# Shaping a nanobody against a DUF4258 domain-containing protein

The target, a DUF4258 domain-containing protein from the Terrabacteria group: MSEGPDYAELRRIFEAKQYVLTAHASSRAIERDIDDFEIEEAVLAGSVIEDYPDDKYSPSCLILGRTRRGRILHVHLCYPPTVKVITVYEPSPDEWESDLKTRKS

The starting nanobody, or binder: QVQLAETGGGLVQPGGARTLSCAASESISSLYAVGWYRQAPGKPRELVAEILRHGIADYGDSLKGRFTISRDNAANTVNLQMNNLAPEDTALYYCNANLLTRRSDPEYWGQGTQVTVSS

Backbone model:
């Protein structure tokens, strides 16, 4: 965990709206009625719960965050220098323990 | 160019089960997301399930608990186990894959396999 993304840089990029949604992430957001502000709120208020520094195309991580309206989201994104939101969803209790941070086996 | 081939469709009785399989022309470990969509006549295509390279599975809202997506790396397939099927599950089921690159996130579709649940 000490080698996750530079969260200060990630926060700066999100506050400046310098991130990109992939076509995949955009489709998921539309299907789930998740707007861009909710994604931003979740990332800015959230924390990294899984880290993938060896991800094939770019280091990436999974963030758990709560929107201002109380919605709980998982946001999967690539690290700087090009921050892409890869996917977004509401975590399912079928896949995650009650803390929504720990995978069910 | 990734090619996807669906198998496992056909006619099934209400309450029955069926497994769909999607074979890919490239290693599924190199694909970022592989999943299943379905489309009934006159309706928009909807997400059924997808599985990411990191094992995260995501399901359409009304489909949780009945459908399970899994990856079989040895067979190079992504499988959809469908249980307790009902007539409203009748649709053309498509395999879909996303390959994330530095510059794009190309998307690929199979030709689809028909699942028909008798009334």
């Amino acid at each position: 965990m000490s080698e996750g993304p530079d969260y200060a840089e990630l926060r700066r990029i999100f506050e400046a709206k310098q991130y990109v949604l992939t076509a995949h992430a955009s489709s998921r957001a539309i299907e789930r009625d998740i707007d861009d502000f909710e994604i931003e709120e979740a990332v800015l208020a959230g924390s990294v719960i899984e880290d993938y520094p060896d991800d094939k195309y770019s280091p990436s991580c999974l963030i758990l965050g709560r929107t201002r309206r109380g919605r709980i989201l998982h946001v999967h994104l690539c690290y700087p220098p090009t921050v892409k939101v890869i996917t977004v969803y509401e975590p399912s209790p079928d896949e995650w323990e009650s803390d929504l941070k720990t995978r069910k086996s | 160019q990734v090619q996807l081939a669906e198998t496992g469709g056909g006619l099934v009785q209400p309450g029955g089960a069926r497994t769909l399989s999607c074979a890919a022309s490239e290693s599924i470990s190199s694909l970022y997301a592989v999943g299943w969509y379905r489309q009934a006549p006159g309706k928009p295509r909807e997400l059924v399930a997808e599985i990411l390279r990191h094992g995260i599975a995501d399901y359409g809202d009304s489909l949780k608990g009945r459908f399970t997506i899994s990856r079989d790396n040895a067979a190079n397939t992504v499988n959809l186990q469908m249980n307790n099927l009902a007539p409203e599950d009748t649709a053309l089921y498509y395999c879909n894959a996303n390959l994330l690159t530095r510059r794009s996130d190309p998307e690929y579709w199979g030709q689809g396999t028909q699942v028909t649940v008798s009334s």

The site spans a helical face carrying target H24, R28 and R32, strands bearing L62, H76, I86 and Y89, and a loop around D55. Initially, the binder's CDR2 and nearby framework meet the arginines, CDR1 and CDR2 cover the strands, and CDR3 lies by target T22 and K84.

Every structure and outcome here is a computed prediction, with no assay behind it. Numbering is sequential along each chain, not by an antibody scheme. Edits are always in the binder, and each design is built from and compared with the best design so far.

## Hydrophobic contacts on the strands

The first design is Y59F+L100G. The backbone of binder Y59 hydrogen-bonds to target R32, while binder L100 rests against target I86. The design ranks far lower, and its placement on the target is uncertain. Glycine removes a hydrophobic contact and loosens CDR3, which may be the cause, but the lost tyrosine hydroxyl could also matter.

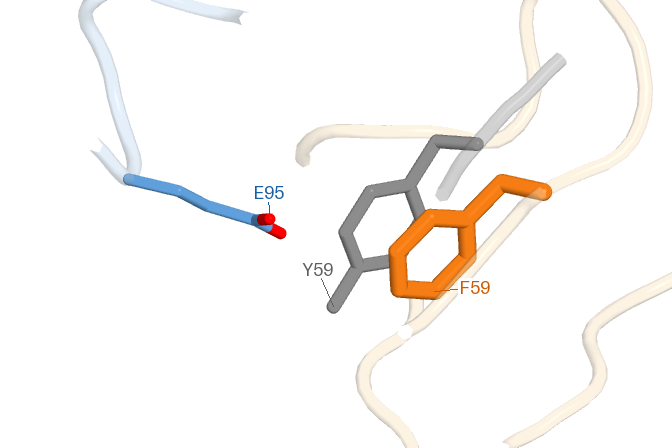
Y59F near target E95, with the old side chain gray, the new one orange and target residues blue. Dashes in these pictures mark polar contacts in a single prediction; the text counts only contacts that most of the models share.

I56W enlarges a CDR2 residue nestled against target L62 and Y89. This is expected to be a much weaker binder, and no reliable docked arrangement emerges. The rigid indole is probably too large for the space.

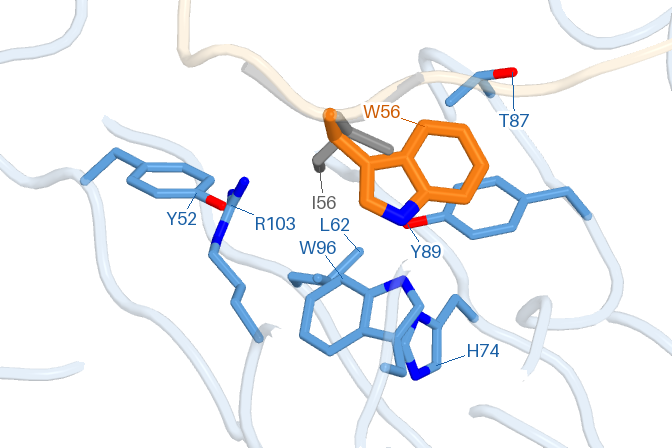
I56W laid onto the earlier design's pose, with target Y52, L62, Y89 and W96.

## Around target H24

In CDR1, A33I replaces an alanine that only grazes target H24. The design ranks higher, and A33I is carried forward. Isoleucine lies against the histidine, plausibly filling a gap that a methyl group leaves open. Elsewhere, binder K64 pairs with target E95 and binder L100 reaches target T22.

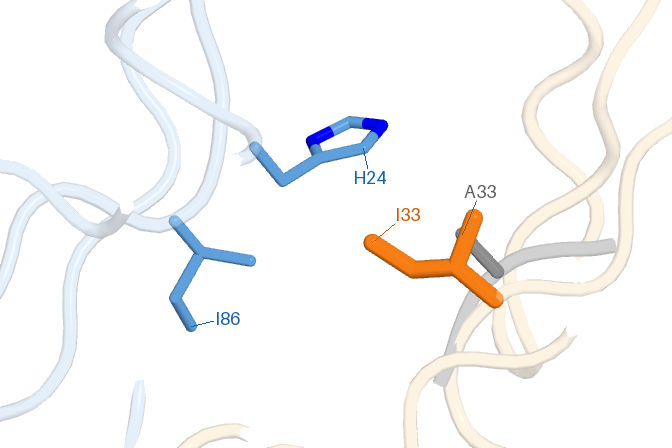
A33I beside target H24 and I86.

E50S shortens a CDR2 glutamate that hydrogen-bonds to target H24 and forms a salt bridge with target R28. A weaker binder is expected. Serine hardly reaches H24, and binder Y37 loses its hydrogen bond to R28. Although binder D58 now pairs with that arginine, glutamate's length and charge seem necessary to hold both target residues together.

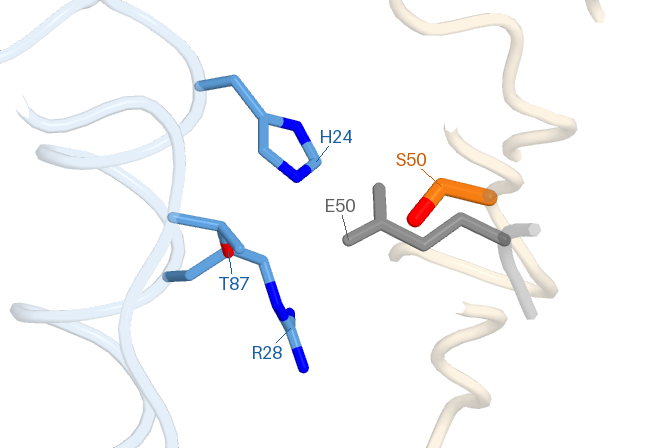
E50S with target H24, R28 and T87.

## The loop from target D55 to Y57

L99R changes a CDR3 leucine that just brushes target Y57. It ranks lower. The arginine puts positive charge near target K56, and binder L100, T101 and R102 lose contacts with target T22 or Y57. Repulsion may contribute, along with a disturbed CDR3 shape.

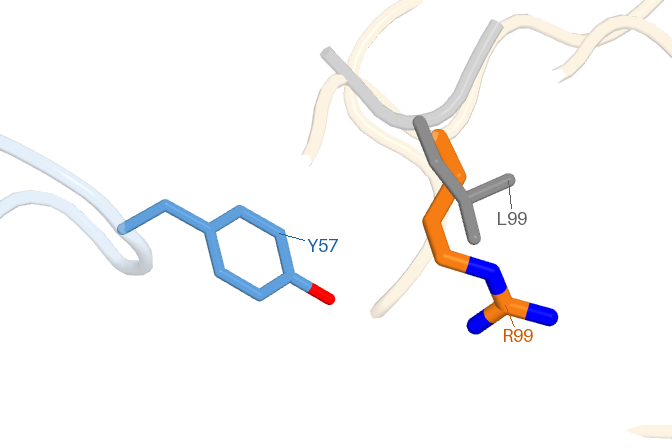
L99R near target Y57.

Y32F+L99Y edits the same leucine along with binder Y32, which lies against target D55, H76 and I86 and hydrogen-bonds to D55 and H76. This design also ranks lower. Phenylalanine stays against H76 and I86 but cannot make the hydrogen bonds. The new tyrosine finds no lasting partner, and the same CDR3 contacts disappear as with L99R. Leucine may therefore support the loop's shape, though the missing hydroxyl could account for the drop too.

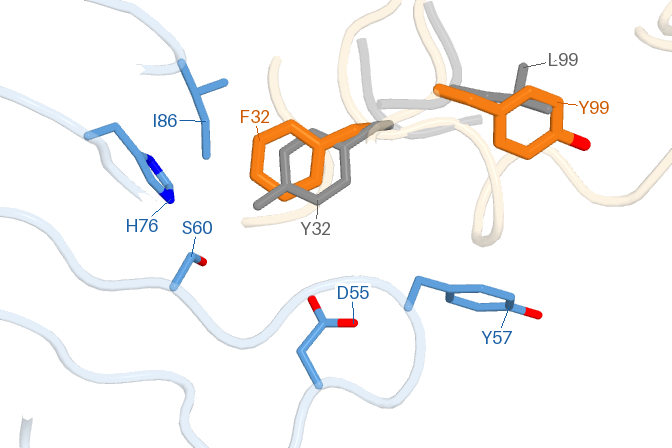
Y32F+L99Y with target D55, Y57, H76 and I86.

R53I removes a CDR2 salt bridge to target D55. The result is expected to be a stronger binder, so R53I joins A33I. Isoleucine only skims target D55 and K56, while binder L100 settles against target I86 and the K64 pairing with target E95 lapses. The contacts do not clearly explain the gain; one possibility is that arginine's charge sits poorly so near K56.

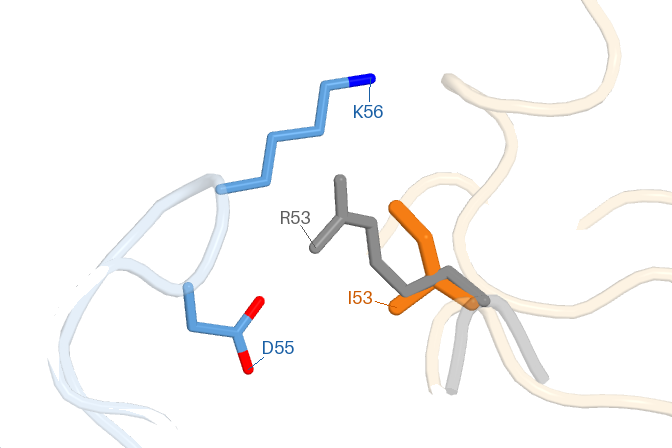
R53I beside target D55 and K56.

## CDR3 and the edges of the site

D105S replaces an aspartate that now touches target T22 and forms a salt bridge with target K84. The design ranks lower. Serine keeps only faint contact with T22, and new contacts from binder residues 100 to 102 with target Y57 and K84 do not make up for it. An acidic side chain appears better suited here.

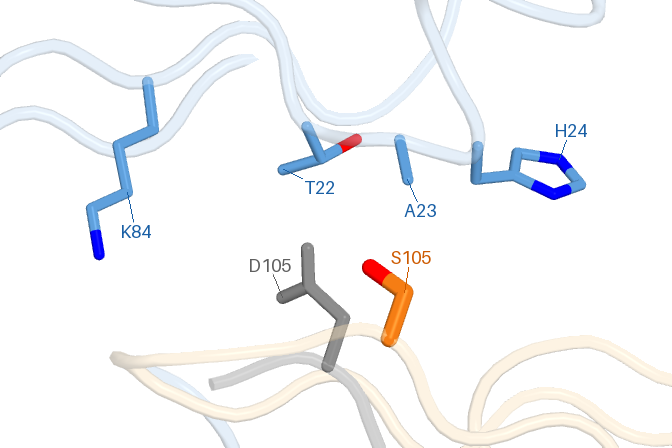
D105S with target T22, A23, H24 and K84.

A57I+N98Q enlarges binder A57, which is scarcely in contact with target E95, and binder N98, which by now has no consistent partner. The pair ranks higher, and both edits are kept. Isoleucine leans on E95, glutamine reaches target H24, and the backbone of binder G55 gains a hydrogen bond to target R103. Binder T101 and D105 give up contacts with target K84 and T22, respectively. Added reach probably helps, but neither edit is tested alone.

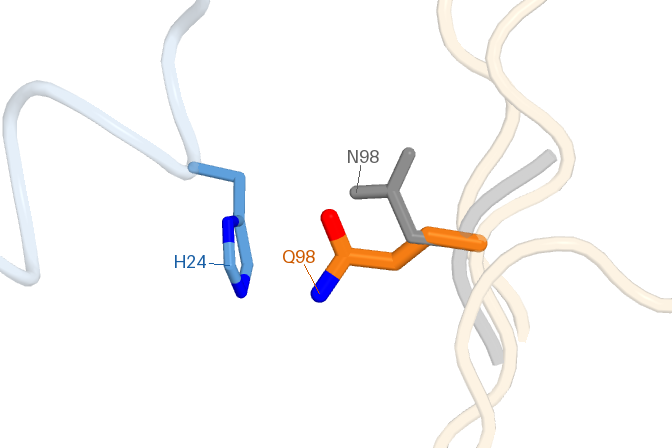
N98Q beside target H24.

## CDR2 and its CDR1 neighbors

I33N+H54F alters the isoleucine against target H24 and a histidine with several roles. Binder H54 contacts target Y52 and hydrogen-bonds to target D55 and, through its backbone, to target R103. A much weaker binder is expected, and the prediction settles on no dependable complex. Asparagine sacrifices hydrophobic surface and phenylalanine lacks the polar ring nitrogens, so either edit could be responsible.

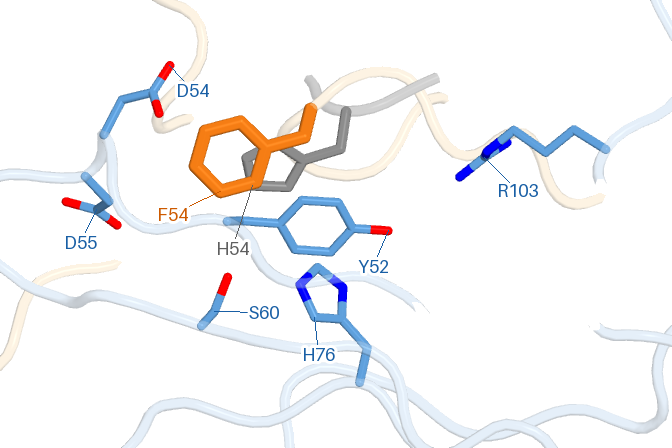
H54F with target Y52, D55, H76 and R103.

In S30W+D58A, the serine being replaced makes a backbone hydrogen bond to target K56, while the aspartate pairs with target R32 and touches target Y89. The design ranks far lower. Tryptophan lies along K56 and its backbone bonds to target Y57, but alanine nearly loses R32. Binder Y59 and D61 also release R32, and binder I56 leaves target L62. The collapse around R32 is a likely cause, although the tryptophan may share the blame.

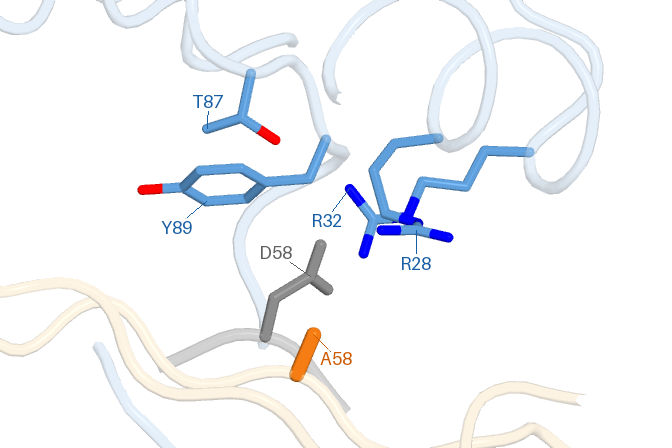
D58A with target R28, R32, T87 and Y89.

I56D puts a charge where isoleucine sits among target L62, H76 and Y89. It is expected to bind much more weakly. Aspartate hydrogen-bonds to Y89 and forms a salt bridge with target R103, yet the backbone bonds from binder H54 and G55 to R103 vanish, as does that from binder S30 to target K56. The new polar contacts apparently cannot repay the loss of hydrophobic packing and the cost of stripping water from a carboxylate.

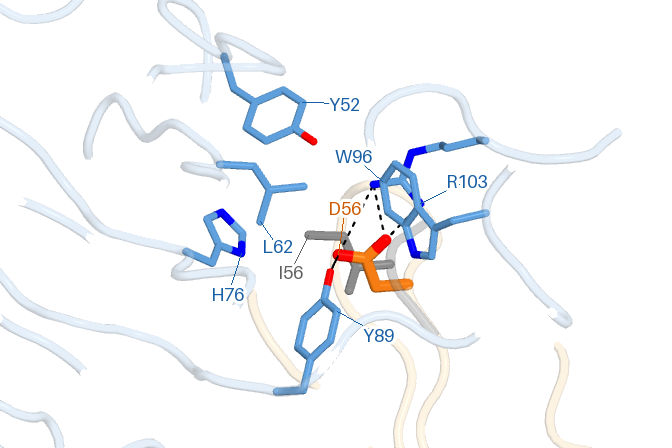
I56D among target L62, H76, Y89 and R103.

I56L swaps that isoleucine, in the same pocket, for its isomer. The ranking is essentially unchanged, and isoleucine stays. Leucine keeps target L62 and H76 and trades Y89 for W96, suggesting that size and hydrophobicity matter more here than branching.

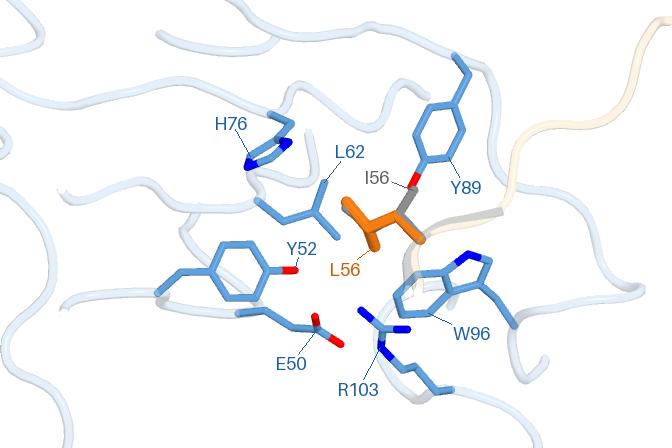
I56L among target L62, H76, Y89 and W96.

Next door, I57K replaces the isoleucine resting on target E95. It ranks about level and is not adopted. Lysine also lies against E95, without forming a salt bridge. A side chain long enough to make contact may be all this position needs.

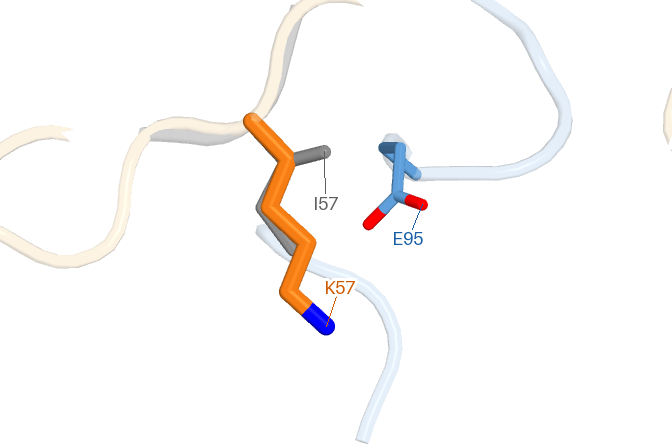
I57K beside target E95.

## Contacts with target R32, the strands and Y57

D58W+R102A replaces the aspartate that engages target R32 and Y89, plus a CDR3 arginine lying against target Y57. The design ranks lower. Tryptophan covers R32 and binder E50 pairs with it, but binder Y59 and D61 lose R32, and binder Y37 loses target R28. Alanine makes only glancing contact with target Y57 and K84. The echo of D58A suggests that aspartate organizes this polar network, though neither design isolates it.

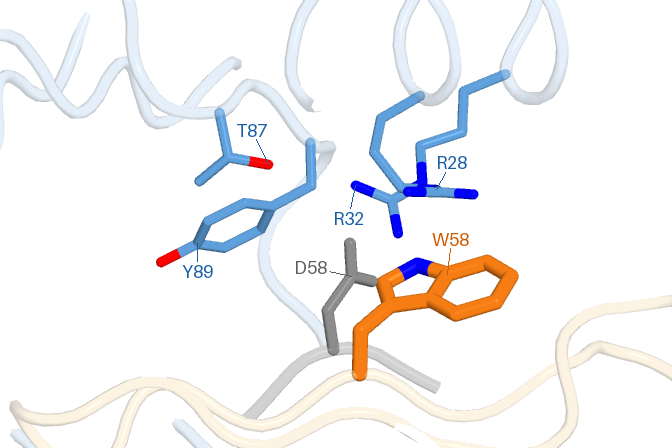
D58W with target R28, R32, T87 and Y89.

I56F+R102I revisits the isoleucine among target L62, H76 and Y89 and the arginine on target Y57. This is expected to be a weaker binder. Phenylalanine contacts target Y52, L62, H76 and R103 but not Y89, and binder G55 loses its backbone bond to R103. Isoleucine at 102 makes little contact. The ring may crowd the pocket, consistent with I56W, but the second edit clouds that reading.

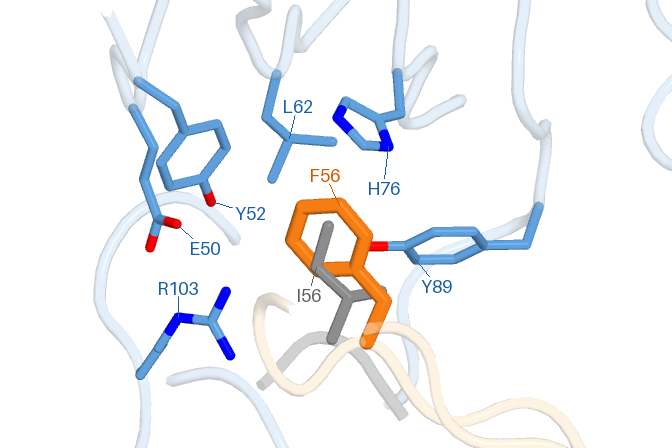
I56F among target Y52, L62, H76, Y89 and R103.

## The CDR1 and CDR3 rim

S30D+D105E changes the serine whose backbone bonds to target K56 and an aspartate that now only brushes target T22 and K84. The design ranks higher, and both edits go forward. Binder D30 forms a salt bridge with K56, while binder S29 supplies a backbone hydrogen bond to it. Binder E105 lies against target T22 and A23 and hydrogen-bonds to the A23 backbone. Binder I56 adds target Y52 and binder Y59 bonds to target E95, while binder R102 slips off target Y57. Charge matching and extra reach are both plausible causes, and their shares are unknown.

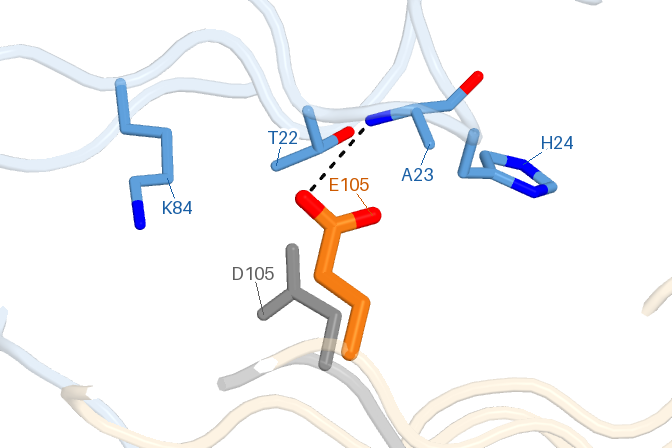
D105E with target T22, A23, H24 and K84.

R102W replaces that arginine, now at the very edge of contact with target Y57. The ranking hardly moves, so the edit is left out. Tryptophan finds target P81, while binder I56 loses target L62. These changes may cancel, or position 102 may simply contribute little.

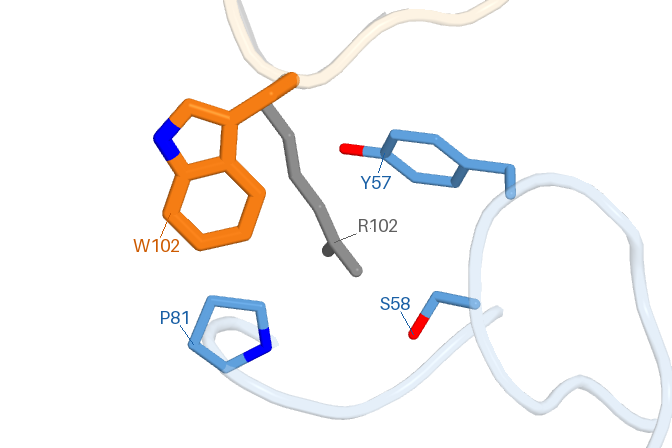
R102W with target Y57, S58 and P81.

## What this target wants

The best design overall is S30D+A33I+R53I+A57I+N98Q+D105E. It ranks far higher than the start, and its interface is predicted with confidence.

Its sequence is: QVQLAETGGGLVQPGGARTLSCAASESISDLYIVGWYRQAPGKPRELVAEILIHGIIDYGDSLKGRFTISRDNAANTVNLQMNNLAPEDTALYYCNAQLLTRRSEPEYWGQGTQVTVSS

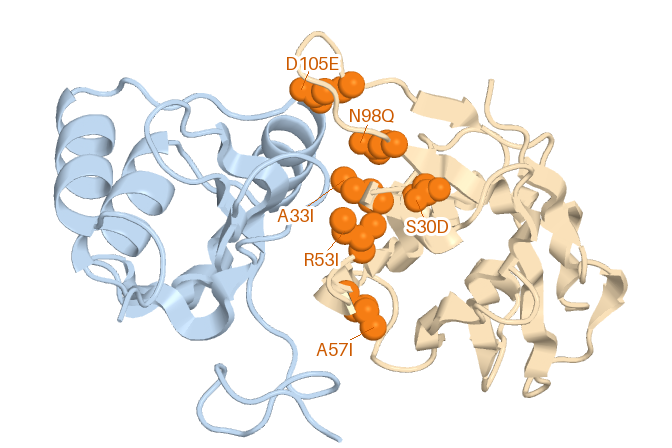
The whole final complex, with the target pale blue, the binder pale orange and side chains that differ from the start as orange spheres.

The predictions favor a medium aliphatic side chain, isoleucine or leucine, at binder position 56 in the pocket by target L62 and H76. Around target H24, they favor isoleucine at binder 33 and glutamate at 50, which also pairs with target R28. Binder D58, supported by Y59 and D61, appears to anchor target R32. Binder Y32 and H54, whose polar rings meet target D55, and L100, against target I86, look worth keeping, though each is changed only alongside another edit.

At the rim, the predictions favor isoleucine over arginine at binder 53 and an acid over serine at 105. Paired edits support D30 facing target K56, the longer E105, and Q98 reaching target H24. Binder 57 accepts isoleucine or lysine, and 102 arginine or tryptophan.

The things to avoid are aspartate or a large ring at binder 56, loss of the acids facing target R28 and R32, and probably positive charge near target K56 or replacement of binder L99. A new salt bridge or aromatic contact is no assurance of better predicted binding when neighboring contacts are lost to make it.